The starting design is a 69-residue minibinder that rests two helices against a mostly helical face of a GrdX family protein from Zhenpiania hominis.

Target sequence: MCYMIITNNPEVERYVKRKKKQFIVSKRNGTVKEVVMETRRLLMEGWSLVCDPLGGRKERANPYLTVVVGRNGTLESITCDVLRVEQLLDIYYRNRSYLEGLSERQRMDYSAIDCSLTCGALDKL

Starting binder sequence: DKEFKEFLKDLAELIVKILKKFKNDPQYPKSLKQFVKLFLYLLKESGDEKASKITEDDLIEFFESKVNQ

Folding the sequences together gives this model.
């Protein structure tokens, strides 16, 4: 199974390159927006989500986002994937002022949370 | 907002490409409706006064027109 990880989180990039070398990492510089833009591009090329990037019940904004994609999507799964990705972008825009005001310590905490969730998700693949 | 509208334009192009690829899929009518509902929600969130006049039927017509080109 071929997987790709799209993230703006340097801790995820470091973790995957060190501990999960079988995965390809596409590191994006910038915000959640840059991660969503690349994910949309991959969905157009036939990739599909293999993990829930919201972790099932996250509605809180995070300045970091990690998306894991694989191949072999059906129309039903790709439809759900597009809906999910756009929900992530909506959450980002509705919380942009809050996210832009985070301290460096808060950003480090959010980075660690995103990385921990990503590690758990990758262990199940 | 100009940046958000660019993202909506890119989303519309994505939806059209997916629907074209799967136009003979049995799930096509359901997926079309789901995409239309998403797109309409996002249009209304943009705060554009013109978006308040757009209906689901308008978007269905728009997407089907693009798919059949």
């Amino acid at each position: 199974m071929c997987y790709m990880i799209i993230t703006n989180n340097p801790e995820v990039e470091r973790y995957v390159k060190r501990k999960k070398k079988q995965f390809i990492v596409s590191k994006r510089n910038g915000t959640v927006k840059e991660v969503v833009m690349e994910t949309r591009r991959l969905l157009m090329e036939g990739w599909s989500l293999v993990c829930d990037p919201l972790g099932g019940r996250k509605e809180r904004a995070n300045p970091y986002l990690t998306v894991v994609v694989g191949r072999n999507g059906t129309l039903e799964s790709i439809t759900c994937d597009v809906l999910r990705v756009e929900q992530l972008l909506d959450i980002y825009y509705r919380n942009r002022s809050y996210l832009e005001g985070l301290s460096e310590r808060q950003r480090m905490d959010y980075s660690a949370i995103d990385c921990s969730l990503t590690c758990g998700a990758l262990d199940k693949l | 907002d100009k940046e958000f509208k660019e993202f909506l334009k890119d989303l519309a192009e994505l939806i059209v490409k997916i629907l074209k690829k799967f136009k003979n899929d049995p799930q096509y009518p359901k997926s079309l409706k789901q995409f239309v509902k998403l797109f309409l929600y996002l249009l209304k969130e943009s705060g554009d006064e013109k978006a308040s006049k757009i209906t689901e039927d308008d978007l269905i017509e728009f997407f089907e027109s693009k798919v059949n080109q």

The binder's first helix runs from the target's K33 and Y93, past M44, to L75 and I78. Its second helix lies along the target's T79, V82, L83, E86 and D90. Every structure and outcome here is computed, with nothing measured. Each step mutates the incumbent, the best binder so far, and is compared with it.

## Step 1: Positions 4 and 22

What does F4→N/F22→S do? It ranks far lower, with no reliable pose. At opposite ends of the first helix, F4 packs against the target's Y93 and F22 against L75 and I78. Small polar replacements probably leave these surfaces uncovered, though either mutation could be responsible.

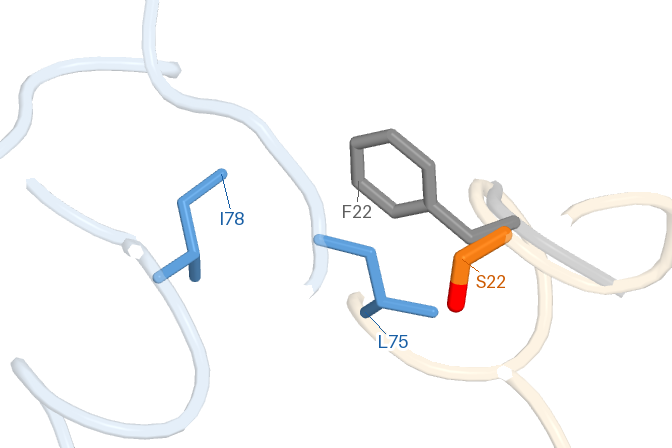
F22→S laid onto the incumbent's pose near L75 and I78, with the old side chain gray, the new one orange and target residues blue. Throughout, dashed lines are the polar contacts of just the one model drawn; the discussion ignores those that don't recur across predictions.

## Step 2: Position 10

How does D10→N fare? It ranks about level, so the incumbent stays. Both side chains only graze the target's R40 from the first helix, which may be why the charge matters little.

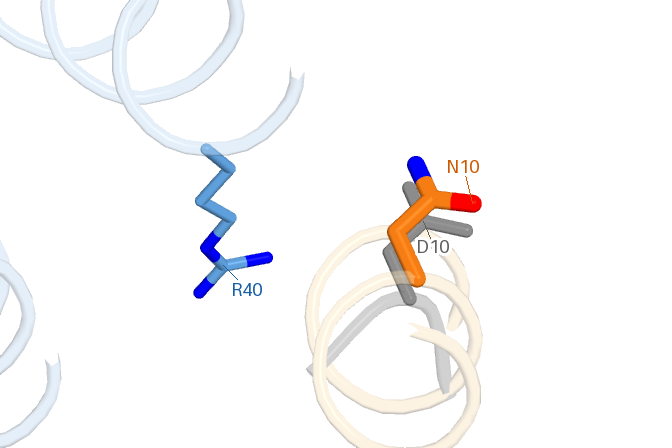
D10→N beside the target's R40.

## Step 3: Position 35

What follows from F35→K? Predicted affinity falls sharply, and the binder finds no dependable placement. F35, on the second helix, packs against the target's T79 and V82. Lysine offers a flexible, charged chain where a flat, nonpolar ring seems to fit.

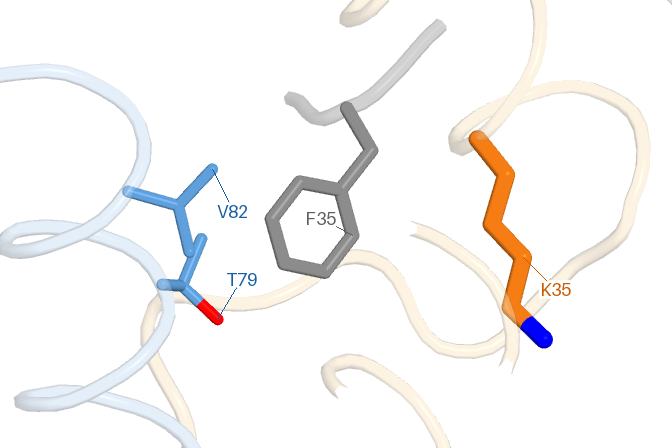
F35→K laid onto the incumbent's pose near the target's T79 and V82.

## Step 4: Position 7

How does F7→Y compare? Expected affinity is essentially unchanged, and the mutation is not kept. F7, on the first helix, touches the target's K33, M37, L89 and Y93 and has a backbone hydrogen bond with R40. Tyrosine packs on R40 and L89, while binder E3 stops packing on K33. Keeping an aromatic ring may be enough to tolerate this rearrangement.

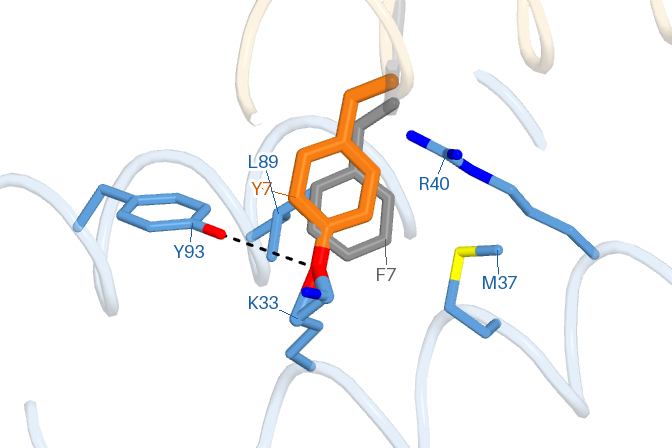
F7→Y among the target's K33, M37, R40, L89 and Y93.

## Step 5: Positions 18 and 34

Where does I18→M/Q34→S rank? It ranks lower, and its pose is uncertain. In the incumbent, I18 on the first helix meets the target's I78, and Q34 on the second meets T79 and L83. Methionine changes the shape and serine shortens the reach, so either could loosen the fit.

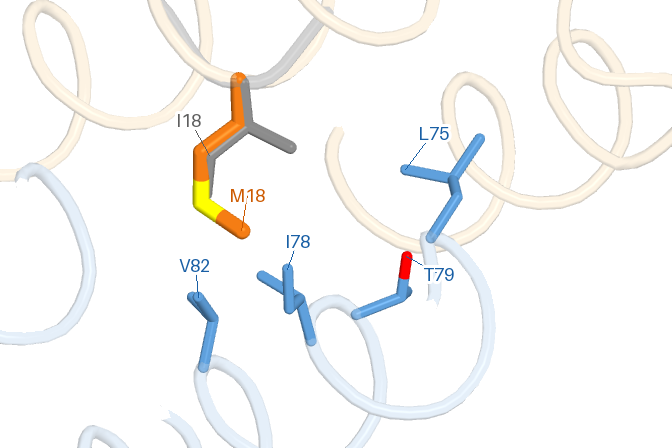
I18→M laid onto the incumbent's pose near the target's L75, I78, T79 and V82.

## Step 6: Positions 3 and 35

What comes of E3→Q/F35→H? The pair is expected to reduce affinity greatly, and no clear pose emerges. Glutamine cannot form E3's salt bridges to the target's K33 and R96. Histidine puts a smaller, more polar ring where F35 covers T79 and V82. Both changes could contribute.

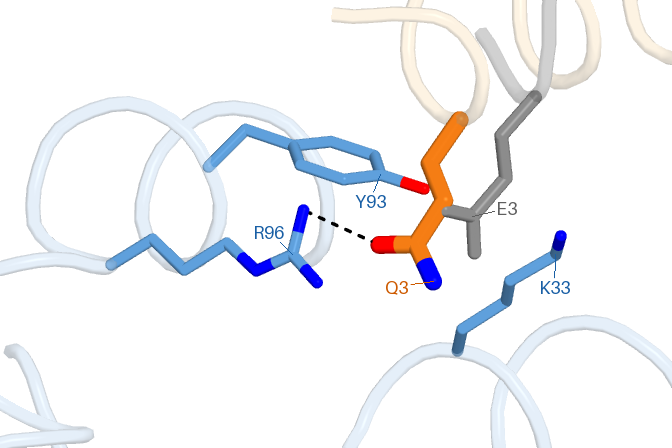
E3→Q near the target's K33, Y93 and R96.

## Step 7: Positions 34 and 35

How does Q34→L/F35→Q perform? It falls far down the ranking, without a trustworthy pose. The original residues together cover the target's T79, V82 and L83. Moving the hydrophobic side chain one position along the helix points it in a different direction, so leucine probably cannot stand in for the ring.

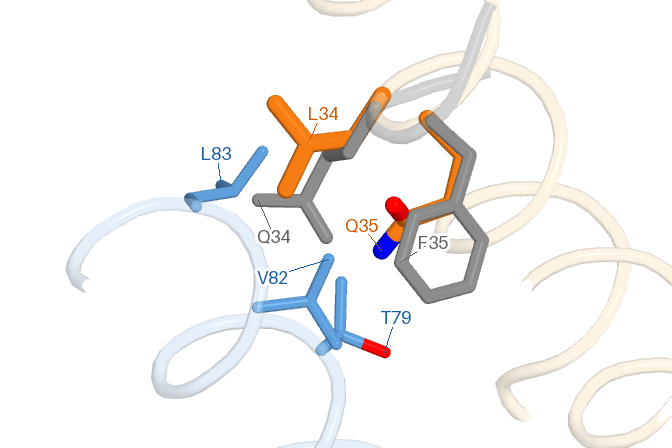
Q34→L/F35→Q laid onto the incumbent's pose near the target's T79, V82 and L83.

## Step 8: Position 35

What happens with F35→I? It ranks far lower, with the docking unresolved. Isoleucine is hydrophobic, but shorter than phenylalanine and branched near the backbone. Packing against the target's T79 and V82 therefore seems to depend on size and shape as well as nonpolar character.

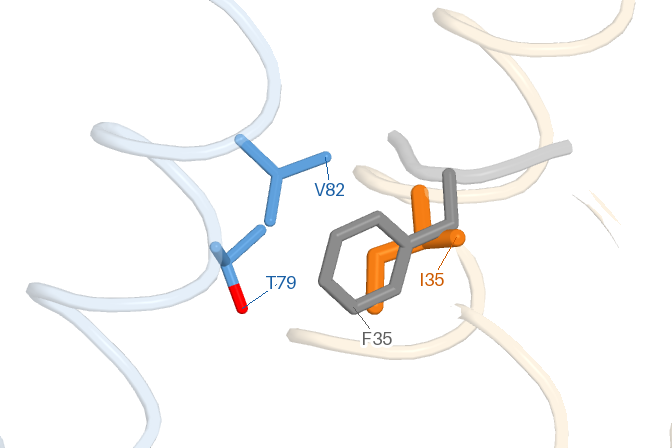
F35→I beside the target's T79 and V82.

## Step 9: Position 11

What is the effect of L11→D? It is expected to reduce affinity, and the pose becomes doubtful. L11, on the first helix, packs against the target's E86. Aspartate would trade that nonpolar contact for a negative charge beside another, a likely source of repulsion.

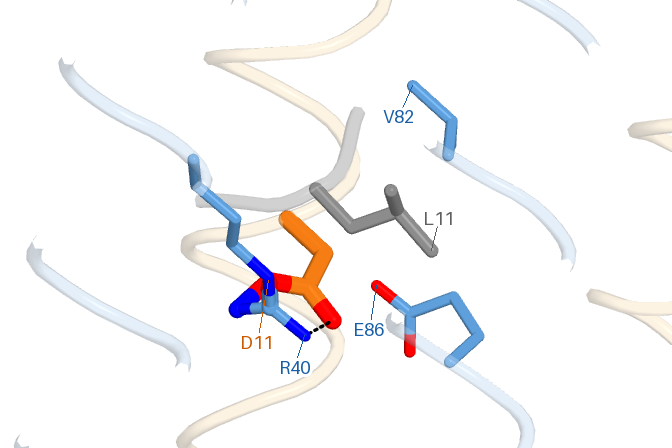
L11→D near the target's R40, V82 and E86.

## Step 10: Positions 17 and 41

Where does K17→S/Y41→K land? It ranks higher and becomes the incumbent. On the first helix, S17 retains the lysine's contact with the target's M44. On the second, K41 has no lasting target contact, whereas Y41 packs on and hydrogen-bonds to D90. Binder F22 gains contact with T74, and F4 leaves Y93. These contacts do not readily explain the gain, and neither mutation can be credited alone.

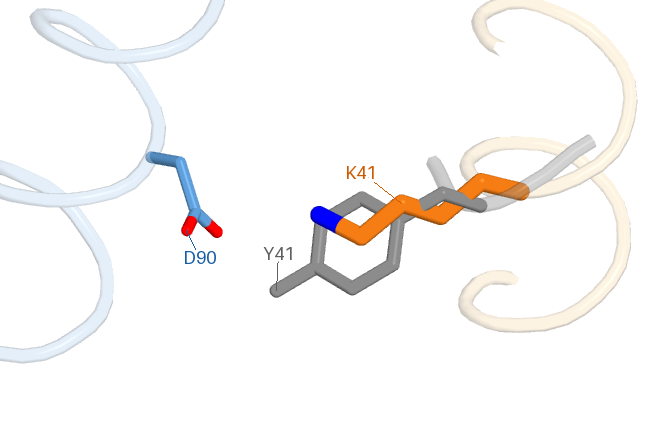
Y41→K near the target's D90.

## Step 11: Positions 22 and 31

What does F22→L/S31→F bring? Predicted affinity drops steeply, with no credible pose. F22 covers the target's T74, L75 and I78, while S31, on the second helix, fits against L75 and T79 and hydrogen-bonds to T79. Leucine offers less surface, and phenylalanine removes the hydroxyl and may crowd its neighbors.

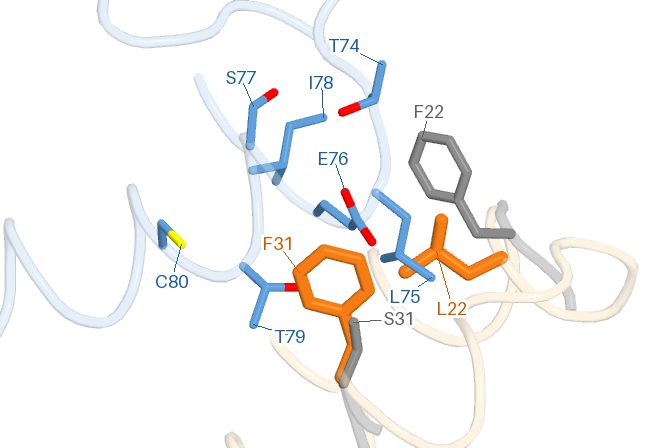
F22→L/S31→F laid onto the incumbent's pose along the target's T74 to C80.

## Step 12: Positions 3 and 35

How does E3→Q/F35→H fare on this incumbent? Again it ranks far lower and has no settled placement. It removes the charge that pairs with the target's K33 and alters the ring on T79 and V82. The isolated changes at position 35 make histidine a suspect, but E3's share remains unknown.

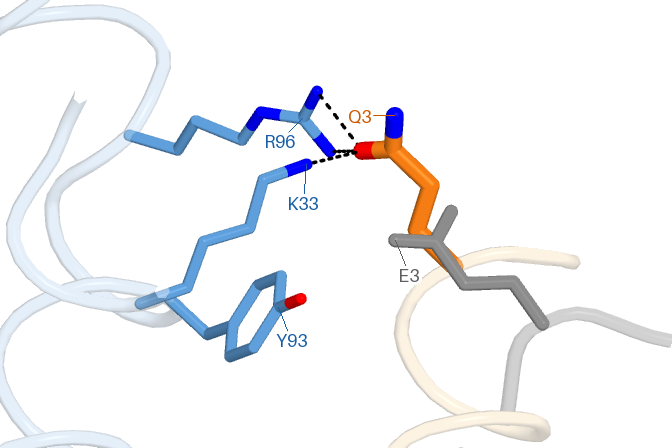
E3→Q beside the target's K33, Y93 and R96.

## Step 13: Positions 25 and 35

What results from D25→E/F35→T? A large reduction in affinity is expected, and the pose cannot be trusted. D25, in the loop between the helices, touches the target's L75, and glutamate lengthens it while keeping its charge. Threonine is the more drastic change, probably too small to cover T79 and V82 as F35 does.

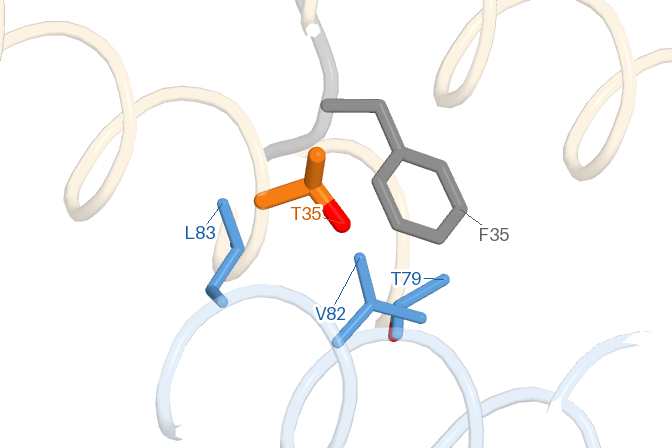
F35→T near the target's T79, V82 and L83.

## Step 14: Position 22

How does F22→Y compare? It ranks about the same and is set aside. Tyrosine keeps the packing on the target's L75 and I78 but loses T74, and binder L14 loses contact with L43. The ring appears to do the useful work, with or without a hydroxyl.

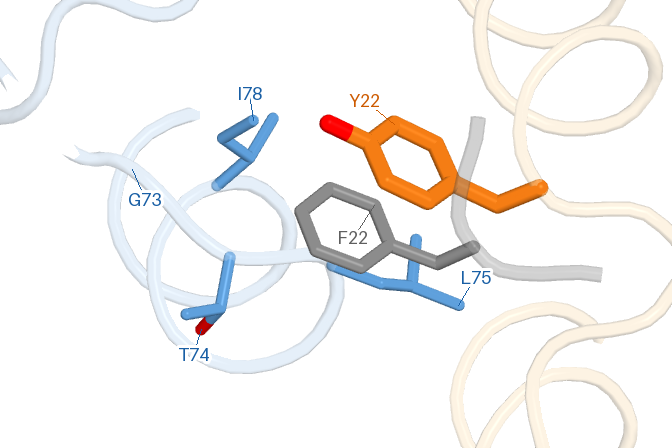
F22→Y near the target's G73, T74, L75 and I78.

## Step 15: Positions 7 and 25

What does F7→D/D25→W do? It ranks lower. In this incumbent, F7 packs on the target's R40, E86 and L89. D7 instead forms a salt bridge with K33 and packs on and hydrogen-bonds to Y93, while W25 keeps the loop's contact with L75.

Elsewhere, binder K21 hydrogen-bonds to the target's M44 backbone and binder K30 pairs with E76, but L14 leaves L43 and F22 leaves T74. The new polar contacts may not repay the lost packing.

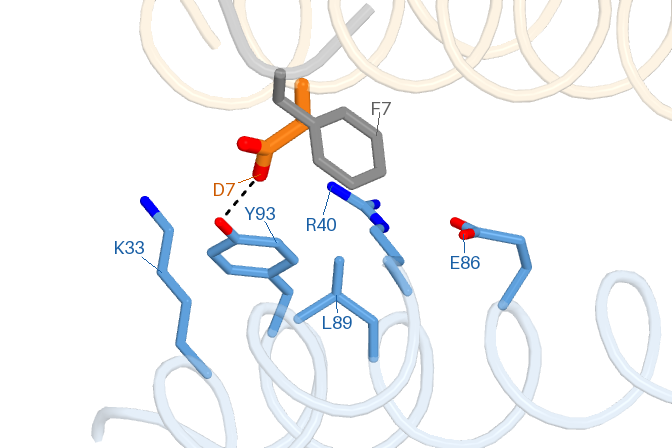
F7→D among the target's K33, R40, E86, L89 and Y93.

## Step 16: Positions 3 and 18

What follows from E3→D/I18→L? The pair is expected to reduce affinity. The shorter D3 loses the salt bridge to the target's K33 and finds no stable partner. L18 still meets I78, but binder F22 slips off T74. Lost reach or altered branching could be the cause.

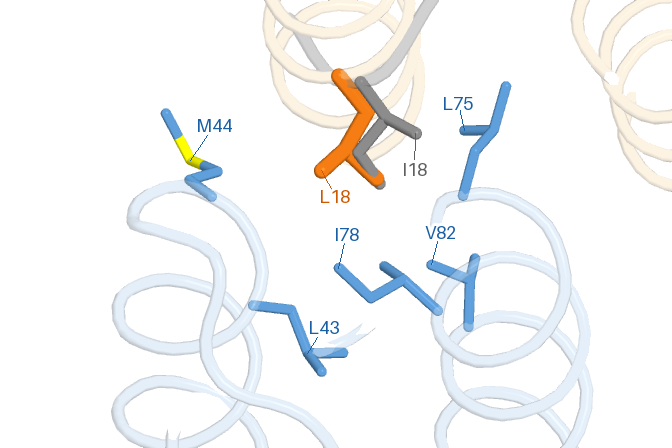
I18→L near the target's L43, M44, L75, I78 and V82.

## Step 17: Position 7

What happens with F7→W? It is expected to enhance affinity greatly, and it joins the incumbent. Phenylalanine packs on the target's R40, E86 and L89, whereas tryptophan spans L89, D90 and Y93 and hydrogen-bonds to E86. Its broad ring system and NH donor plausibly suit this mix of nonpolar and acidic surface. The gain comes even though binder E3 loses its salt bridge to K33 and L14 leaves L43.

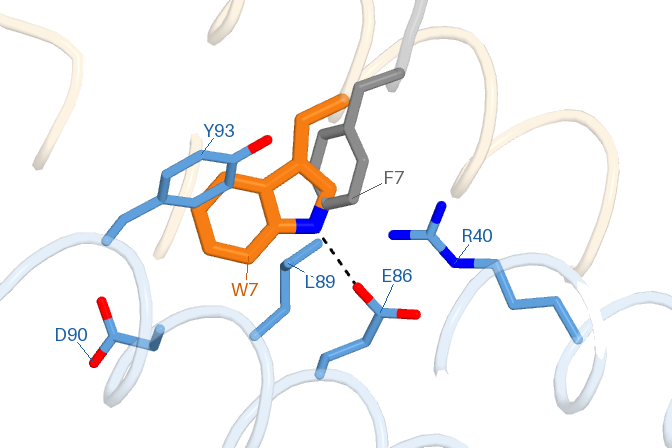
F7→W among the target's R40, E86, L89, D90 and Y93.

## Step 18: Positions 14 and 22

Where does L14→S/F22→Y rank? It ranks higher, and both mutations are carried forward. L14, midway along the first helix, touches the target's R40, M44 and V82, while S14 touches only M44. Y22 holds L75 and I78 but gives up T74. Binder I18 now reaches M44, and K21 hydrogen-bonds to the target's E45 backbone.

A smaller residue at 14 may let the helix settle differently. F22→Y alone was neutral, but on an earlier incumbent, so the credit remains uncertain.

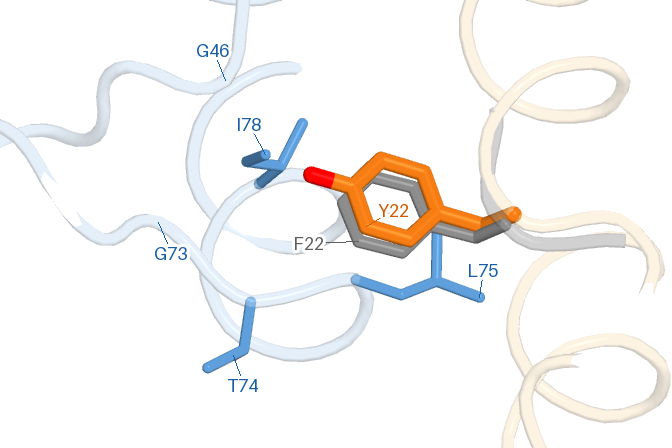
F22→Y near the target's G46, G73, T74, L75 and I78.

## Step 19: Positions 18 and 25

What comes of I18→L/D25→G? It ranks far lower. L18 keeps the target's M44 and I78 and adds L75, while G25 loses the loop's contact with L75. Binder Q27, K30 and Q34 gain contacts with L75, E76 and L83, respectively. However, S17 leaves M44, Y22 leaves I78, and K21 loses its hydrogen bond to the target's E45. A more flexible loop or altered packing at 18 may shift the helix.

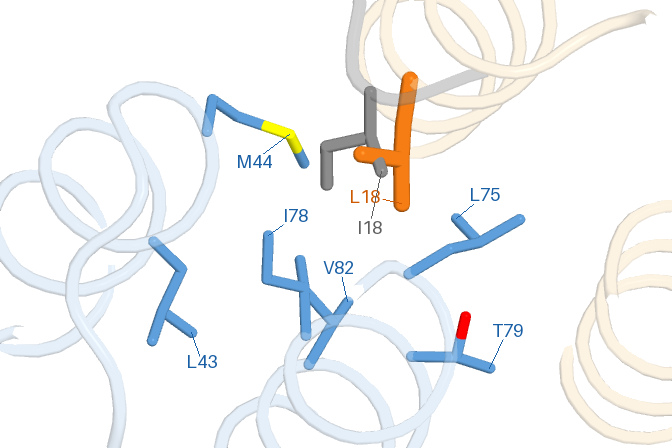
I18→L near the target's L43, M44, L75, I78, T79 and V82.

## What this target wants

The best design is the one from step 18, carrying F7→W/L14→S/K17→S/F22→Y/Y41→K. It ranks far higher than the start, and its interface is predicted with confidence.

Final binder sequence: DKEFKEWLKDLAESIVSILKKYKNDPQYPKSLKQFVKLFLKLLKESGDEKASKITEDDLIEFFESKVNQ

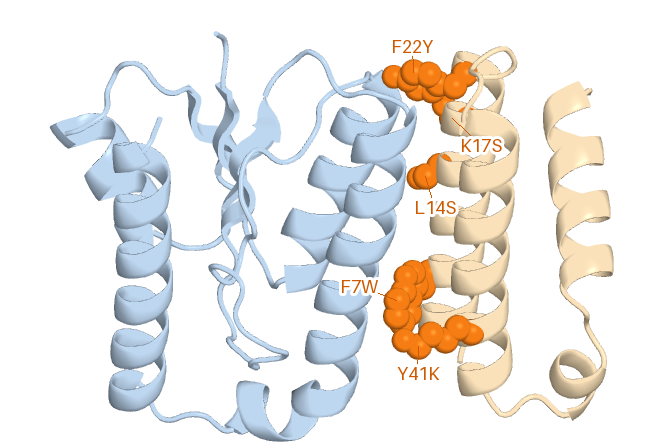
The whole final complex, with the target pale blue, the binder pale orange and side chains that differ from the start as orange spheres.

The predictions favor large aromatic residues at key points on the binder. Tryptophan at 7 gives the clearest gain, covering the target's L89 and Y93 while hydrogen-bonding to E86. Phenylalanine at 35 packs on T79, V82 and L83, and every variant replacing it ranks far lower. At 22, either phenylalanine or tyrosine suits L75 and I78.

Around these, the models favor keeping binder L11 against the target's E86, I18 against M44 and I78, and the small S31 hydrogen-bonded to T79. Serines at 14 and 17 are accommodated beside M44. In the final model, binder E3 and E6 pair with the target's R96 and K33, respectively. The evidence for these positions, apart from 11, comes from paired mutations or contacts alone.

The predictions argue against an acid at 11, small polar replacements for the aromatic residues, and a merely hydrophobic substitute such as isoleucine at 35. The binder's E45 also lies near the target's like-charged D90, a possible repulsion that remains untested.